# Editing a minibinder against a Myxococcia 4-phosphopantetheinyl transferase family protein

A site made largely of β-strands poses a double chemical problem: a binder must satisfy backbone hydrogen-bonding groups while fitting its side chains among valines, leucines and scattered charges. Here that site belongs to a 4-phosphopantetheinyl transferase family protein from Myxococcia, and the binder has 64 residues. All structures and binding effects are evaluated in silico, not measured.

Target sequence: MVVLALGCDPWVGVDVERLDRSVRPLEVADRFFSPLEVDGLRSLPTERHRDRFLALWTLKEAYIKARGMGLALPLRDFSFSPDASPPSVRFEPSLGDDESRWRFERVDLDSGHRVAVAAKVPRLTVHLSRVDLEALASHVGLPHTAGAV

Starting binder: MKKYKKDDVHIIVIDLPEDKNKEPQYEYVPLEPPEELTEEEMEAAVEEAIKRFLEKLKKEKEKQ

In silico complex, binder last:
Amino acid sequence: MVVLALGCDPWVGVDVERLDRSVRPLEVADRFFSPLEVDGLRSLPTERHRDRFLALWTLKEAYIKARGMGLALPLRDFSFSPDASPPSVRFEPSLGDDESRWRFERVDLDSGHRVAVAAKVPRLTVHLSRVDLEALASHVGLPHTAGAV
Amino acid sequence: MKKYKKDDVHIIVIDLPEDKNKEPQYEYVPLEPPEELTEEEMEAAVEEAIKRFLEKLKKEKEKQ
Repeated sequence: MVVLALGCDPWVGVDVERLDRSVRPLEVADRFFSPLEVDGLRSLPTERHRDRFLALWTLKEAYIKARGMGLALPLRDFSFSPDASPPSVRFEPSLGDDESRWRFERVDLDSGHRVAVAAKVPRLTVHLSRVDLEALASHVGLPHTAGAV
Repeated sequence: MKKYKKDDVHIIVIDLPEDKNKEPQYEYVPLEPPEELTEEEMEAAVEEAIKRFLEKLKKEKEKQ
């Protein structure tokens, strides 16, 4: 699967994860997520841990990518509420960013993937499209075999 | 006629004939449109982004 994200804003990040991804939710969260996010995760029944972890993880990755700071970004200084609609975030003052300027979205694909979008925009609307590669292959107009005919 | 704003994000899902064990790939394609796009203008931008991505994959395979 490939996901292309198109936009005009320079501060956009996207993350895509399989919903059936093999993870150890509590072990990874304890090391990398905020205390608020860990507490929220631990409050859920064990059977919900993977899904909750992936909801948090995709949002955090989307924000990390949007910031473009890689490992320099302090992962424990921002806490997502993935059940909010749209998803919301809380920043610690030490993060040096303004949570009111960010917007987030979550999209679960029927292919069993989760997409998170982070954008530094006053309002975020996400449009989703699926591509028919067969239709596009006919439009690319570079016929390996059509050049022979 | 629907219009698309410059703050909108468009997610294009491309299903490849790949094993589901492979990690999904993603790419951000920056656009420089006017403040608003018509539906036709957005469809053209989407098509162009997909064409450029497919050419990139083709070139990577040719290097193998």

Each mutant is made from the running best, initially the starting binder, and compared with it.

## p.Asp7Gly, p.Val9Ile and p.Phe53Tyr

Consider p.Asp7Gly, p.Val9Ile and p.Phe53Tyr together. Relative to the running best, predicted affinity is neither raised nor lowered. Binder loop residue 7 trades packing against target Val121 for backbone hydrogen bonds to target Asp9 and Thr125, and binder Asp8 gains a salt bridge to target Arg123. Binder residues 9 and 11 lose target Val117, while helix residue 53 keeps its partners. Gains and losses may cancel, and the edits are dropped.

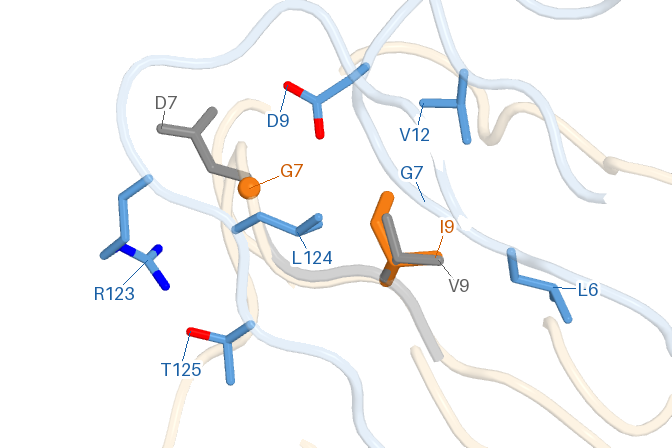
Edits p.Val9Ile and p.Asp7Gly, with old side chains in gray, new ones in orange, and target residues including Asp9, Arg123 and Thr125 in blue. Dashes in these pictures mark polar contacts in a single prediction; the discussion ignores those that don't recur across predictions.

## p.His10Ala, p.Glu18Asp and p.Glu47Asn

For p.His10Ala, p.Glu18Asp and p.Glu47Asn, the predicted effect on binding is negligible. In the binder's first strand, Ala10 keeps the backbone hydrogen bond to target Leu6 but no longer reaches target His127. Binder residues 18 and 47 make no lasting contact in either form. The histidine ring seems dispensable in this combination, which is not retained.

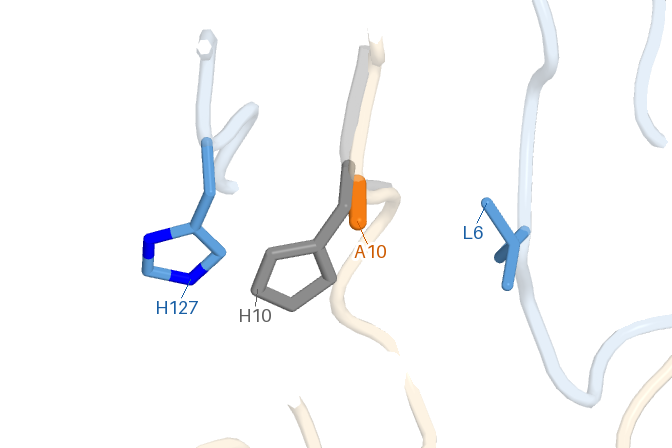
Edit p.His10Ala beside target Leu6 and His127.

## p.Val9Ile

If the binder undergoes p.Val9Ile alone, its complex is expected to form about as readily. This first-strand residue still pairs with target Thr125 and His127 and rests against target Val12 and Leu124, though it loses target Val117. A slightly larger branched side chain appears tolerated, but valine stays.

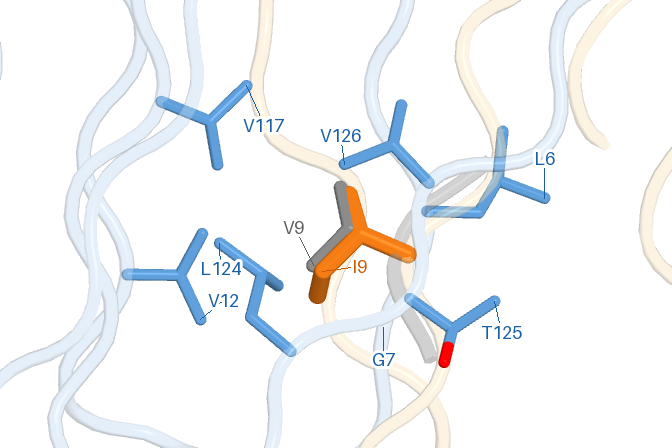
Edit p.Val9Ile among target Val12, Val117 and Leu124.

## p.Gln25Glu

The p.Gln25Glu substitution is neutral with respect to predicted affinity. In the binder's second strand, either residue forms backbone hydrogen bonds with target Met1 and Val3. These do not involve the side chain, which may explain why the added charge matters little. Glutamine remains.

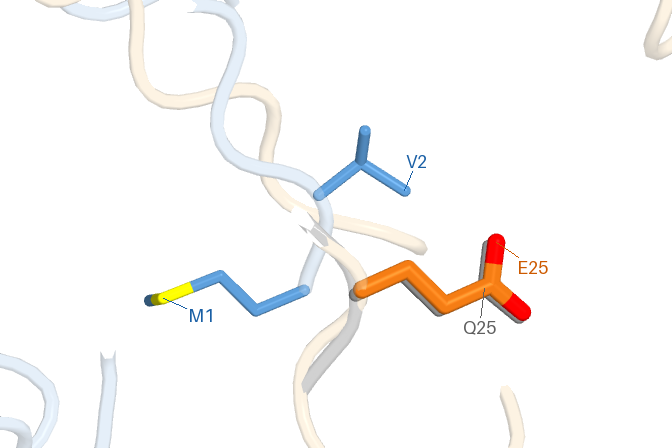
Edit p.Gln25Glu near target Met1 and Val2.

## p.Pro24Trp

Consider p.Pro24Trp. Relative to the running best, computed affinity is lowered. The proline, just before the binder's second strand, nestles against target Val16, Arg18 and His113. The mutant cannot be placed reliably, so its contacts are unknown. Tryptophan may be too bulky here, or the loop may need proline's rigidity. The edit is discarded.

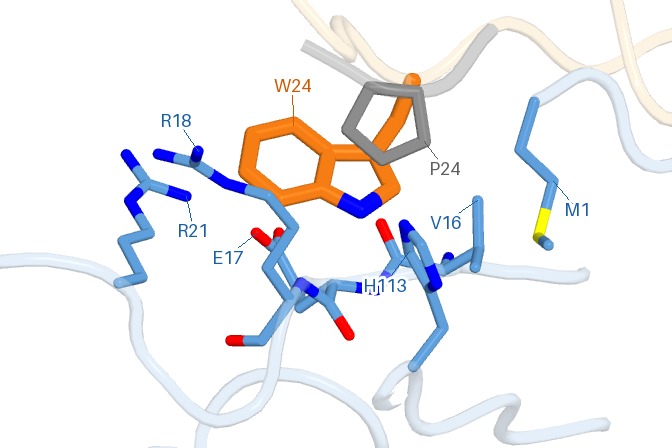
Edit p.Pro24Trp with target Val16, Arg18 and His113.

## p.Asp15Tyr, p.Lys20Glu and p.Glu27Val

The combination of p.Asp15Tyr, p.Lys20Glu and p.Glu27Val is predicted to be unfavorable and is dropped. Beforehand, binder loop residue Asp15 forms a salt bridge with target Arg130, binder Glu27 pairs through its backbone with target Val3 and Ala5, and binder Lys20 has no stable partner. Tyrosine cannot supply that bridge, a plausible cost, but the mutant's position is uncertain and no edit is isolated.

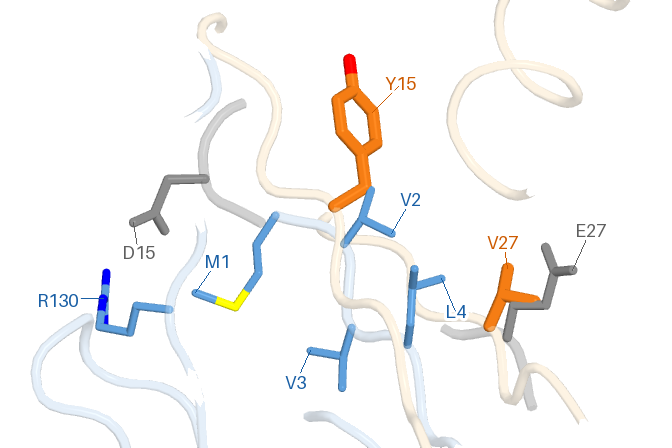
Edits p.Asp15Tyr and p.Glu27Val, overlaid on the earlier design's pose, with target Val3, Leu4 and Arg130.

## p.His10Glu, p.Glu27Ile and p.Ile50Leu

With p.His10Glu, p.Glu27Ile and p.Ile50Leu, the complex is expected to form less readily. In the running best, His10 lies against target His127, Glu27 pairs with the target's backbone, and helix residue Ile50 grazes target Leu4, Val131 and Leu136. No dependable arrangement emerges for the mutant, which is set aside. A charge at binder position 10 could be responsible, as could replacing binder Glu27, a feature shared with the preceding mutant.

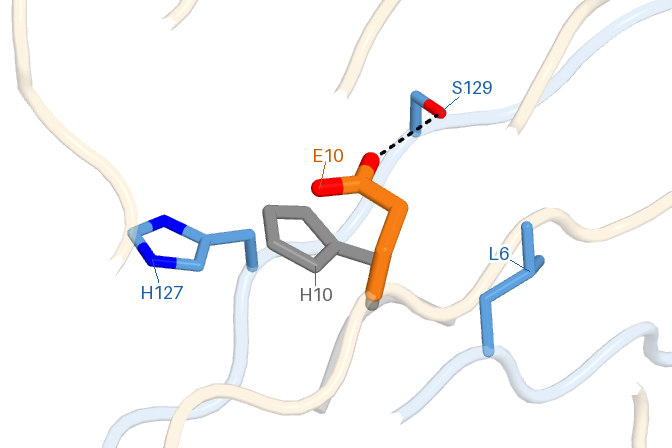
Edit p.His10Glu near target Leu6, His127 and Ser129.

## p.Lys58Ile

The p.Lys58Ile substitution leaves modelled affinity about the same. Neither side chain at this binder helix position engages the target steadily, so the added hydrophobic surface presumably has little to bury itself against. Lysine is kept.

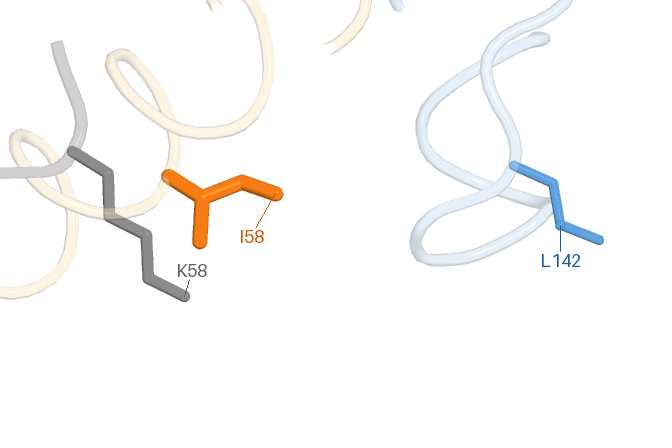
Edit p.Lys58Ile with target Leu142.

## p.Val9Ala, p.Leu31Val and p.Leu54Phe

Consider p.Val9Ala, p.Leu31Val and p.Leu54Phe. Predicted affinity falls below that of the running best, which stands. Originally, binder Val9 sits among target Val12, Val117 and Leu124, binder loop residue Leu31 covers target Leu6 and Gly7, and binder helix residue Leu54 meets target Leu133. The smaller side chains may leave gaps and the phenylalanine may crowd its neighbors, but the mutant's geometry is too uncertain to tell.

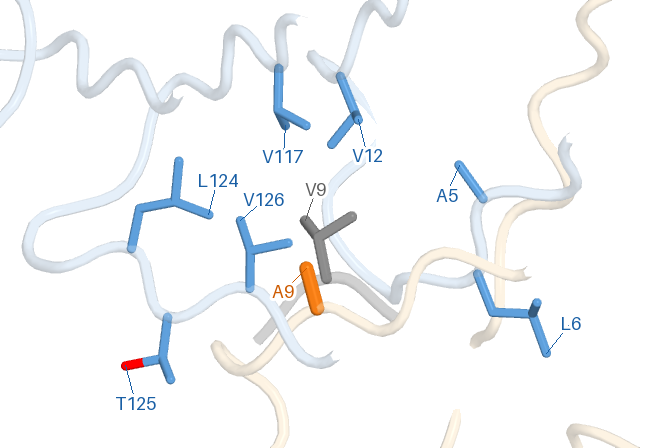
Edit p.Val9Ala, superimposed on the earlier design's pose, with target Val12, Val117 and Leu124.

## p.Asp7Gly, p.Ile11Val and p.Glu32Gly

For p.Asp7Gly, p.Ile11Val and p.Glu32Gly, the predicted effect on binding is favorable, and this mutant becomes the running best. Binder Gly7 again exchanges target Val121 for backbone hydrogen bonds to target Asp9 and Thr125, while binder Lys6 and Asp8 engage target Arg123. In the first strand, binder Val11 keeps target Val126 and Leu128 but releases target Ala5 and Val117. Binder Gly32 brushes target Cys8, where glutamate had no steady contact.

Glycine's flexibility may let the strand pairing extend. However, the same bonds appear in the first mutant without benefit, so no single edit can be credited.

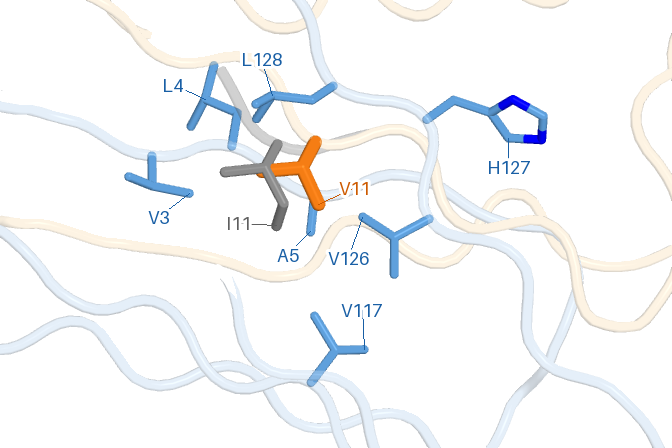
Edit p.Ile11Val among target Ala5, Val117, Val126 and Leu128.

## p.Val9His, p.Tyr28Ile and p.Gly32Asn

If the binder undergoes p.Val9His, p.Tyr28Ile and p.Gly32Asn, its complex is predicted to form less readily. Beforehand, binder Val9 contacts target Leu124, and binder Gly32 only skims the target. Binder Tyr28, in the second strand, lies over target Ala5, Leu6, Gly7 and Val12 and hydrogen-bonds to the backbone of target Gly7 and Asp9. The new contacts are unresolved, but losing the phenol or adding polarity at binder position 9 could each be costly. None of the edits is kept.

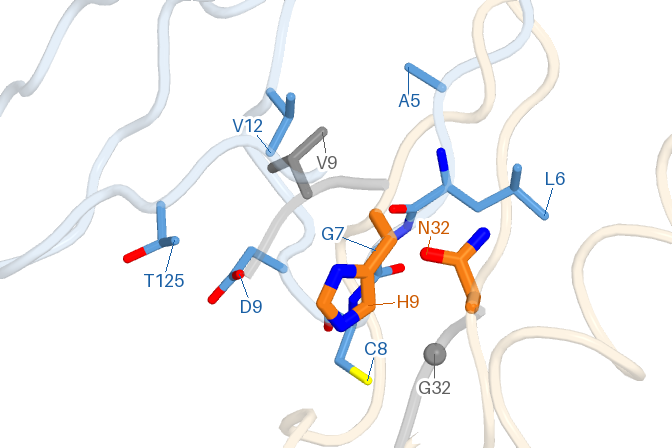
Edits p.Val9His and p.Gly32Asn, overlaid on the earlier design's pose, with target Cys8, Val12 and Thr125.

## p.His10Leu

The p.His10Leu substitution enhances predicted affinity and is carried forward. Leucine preserves the backbone bond to target Leu6 and the packing against target His127, while giving up a hydrogen bond that histidine now makes to target Ser129. A sizeable nonpolar side chain may suit this surface better. That reading fits the neutral alanine and unfavorable glutamate mutants, although both carry other edits.

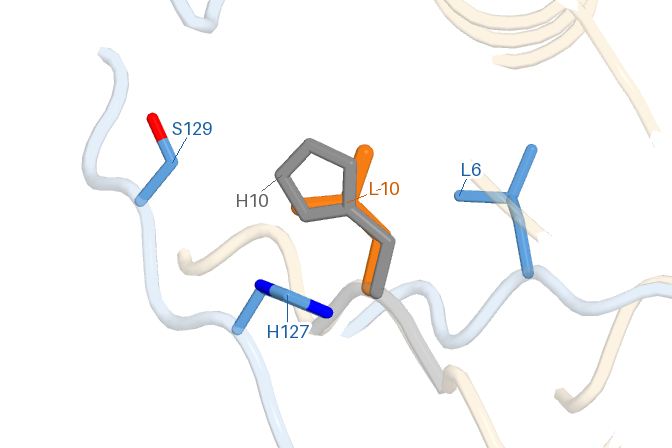
Edit p.His10Leu beside target Leu6, His127 and Ser129.

## p.Lys22Glu

Consider p.Lys22Glu. Relative to the running best, computed affinity is essentially unchanged. Reversing the charge might attract target Arg18, but this binder loop residue makes only glancing contact with it in either form, probably too little to matter. Lysine stays.

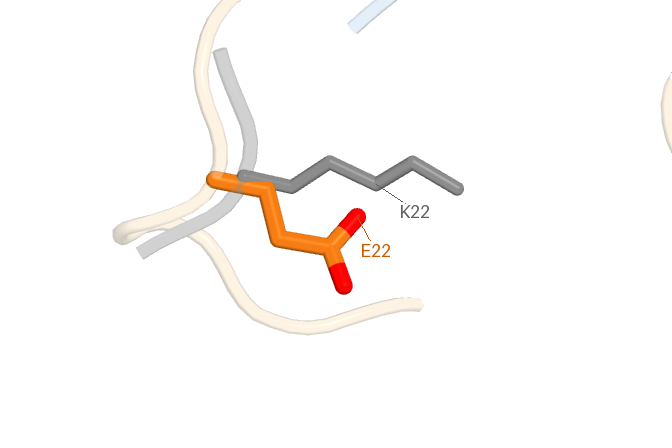
Edit p.Lys22Glu, with no target residue near enough to draw.

## p.Ile12Val

The edit p.Ile12Val is predicted to be favorable and joins the running best. At this first-strand position, both residues pair with target Leu4 and pack against target Val131. Elsewhere, binder helix residue Met42 gains contact with target Leu6. Trimming the side chain may let the helix settle closer, since the edited residue's own contacts do not explain the gain.

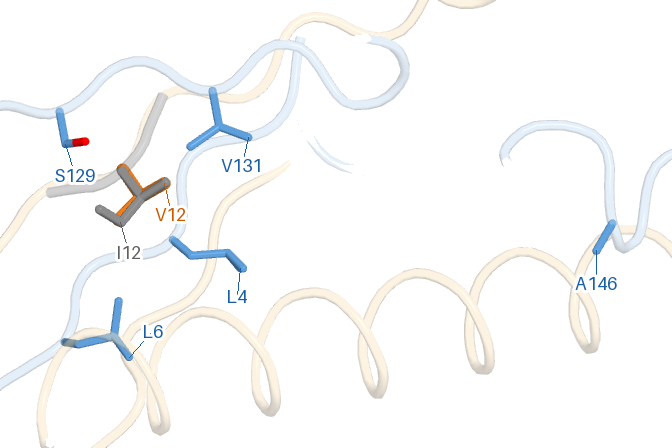
Edit p.Ile12Val with target Leu4, Leu6 and Val131.

## p.Asp8Ser, p.Ile14Tyr and p.Glu36Val

With p.Asp8Ser, p.Ile14Tyr and p.Glu36Val, the complex is expected to form far less readily, and the mutant is discarded. Serine at binder position 8 loses the salt bridge to target Arg123 and the hydrogen bond and packing with target His127. At the strand's other end, binder Tyr14 keeps target Val2, Leu4 and Leu133 and adds target Val131. Binder loop residue 36 loses a faint contact with target Cys8.

Binder Glu47 gains target Leu136, but binder Leu16 and Met42 part from target Leu133 and Leu6, respectively. Lost polar anchoring and crowding by tyrosine are both plausible causes and cannot be separated.

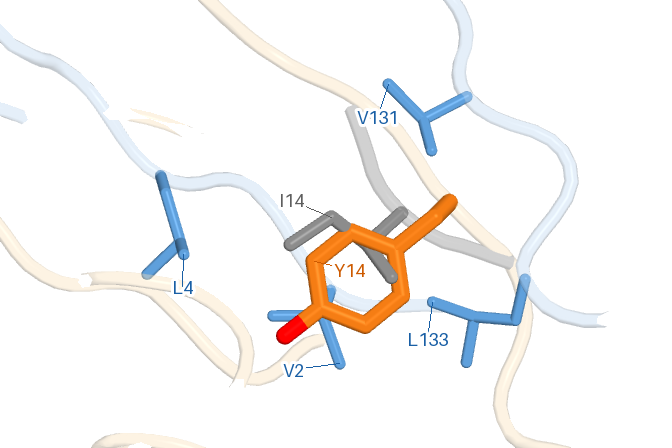
Edit p.Ile14Tyr among target Val2, Leu4, Val131 and Leu133.

## p.Val29Ile

The p.Val29Ile substitution is neutral with respect to modelled affinity and is not adopted. In the binder's second strand, both residues pair with target Ala5 and Gly7 and lean on target Leu6. The extra carbon finds no new partner.

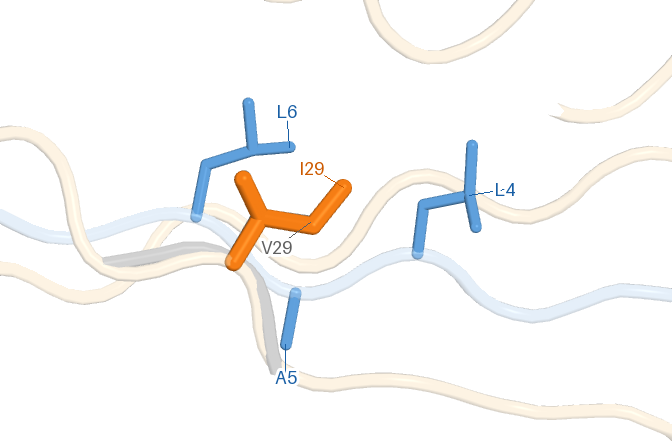
Edit p.Val29Ile near target Leu4, Ala5 and Leu6.

## The design with p.Asp7Gly, p.His10Leu, p.Ile11Val, p.Ile12Val and p.Glu32Gly

The overall best design carries these five edits. It is predicted to bind far better than the starting binder, and its interface is modelled with confidence.

Final binder: MKKYKKGDVLVVVIDLPEDKNKEPQYEYVPLGPPEELTEEEMEAAVEEAIKRFLEKLKKEKEKQ

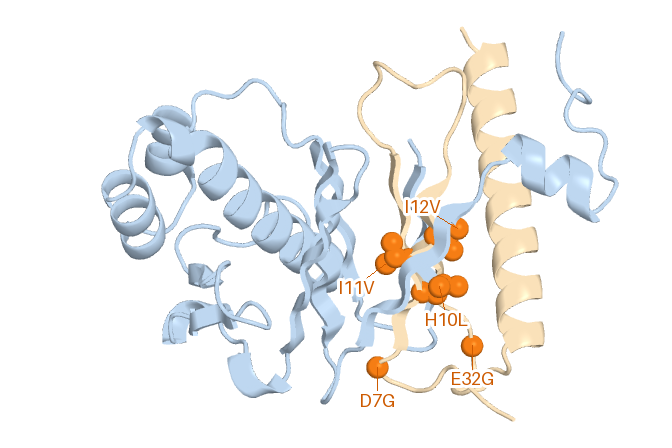
The final complex, with the target in pale blue, the binder in pale orange, and side chains that differ from the start as orange spheres.

## What the target wants from a binder

The predictions favor strands that pair with the target's backbone. Binder residues 7 to 15 run between the target's N-terminal strand and its Thr125 to Val131 segment, while binder residues 25 to 31 pair with the N-terminal strand's other edge. The binder's first strand does best with aliphatic side chains: valine or isoleucine at 9, leucine at 10, valine at 12, and, with less direct evidence, valine at 11 and isoleucine at 14. Only p.His10Leu and p.Ile12Val improve predicted binding as isolated edits.

Around this core, the favored binder has a flexible Gly7, an acidic Asp8 facing target Arg123, a compact Pro24, and Tyr26 and Tyr28, which both pack and hydrogen-bond. Its Leu16, Leu31, Met42, Phe53 and Leu54 cover target Val2, Leu4, Leu6 and Leu133.

The predictions argue against tryptophan at binder position 24. Less certainly, because the edits come in groups, they disfavor alanine or histidine at 9, glutamate at 10, tyrosine at 14, and replacement of binder Asp8, Asp15, Glu27 or Tyr28. Changing charge at binder positions 22, 25 or 58 brings no computed benefit.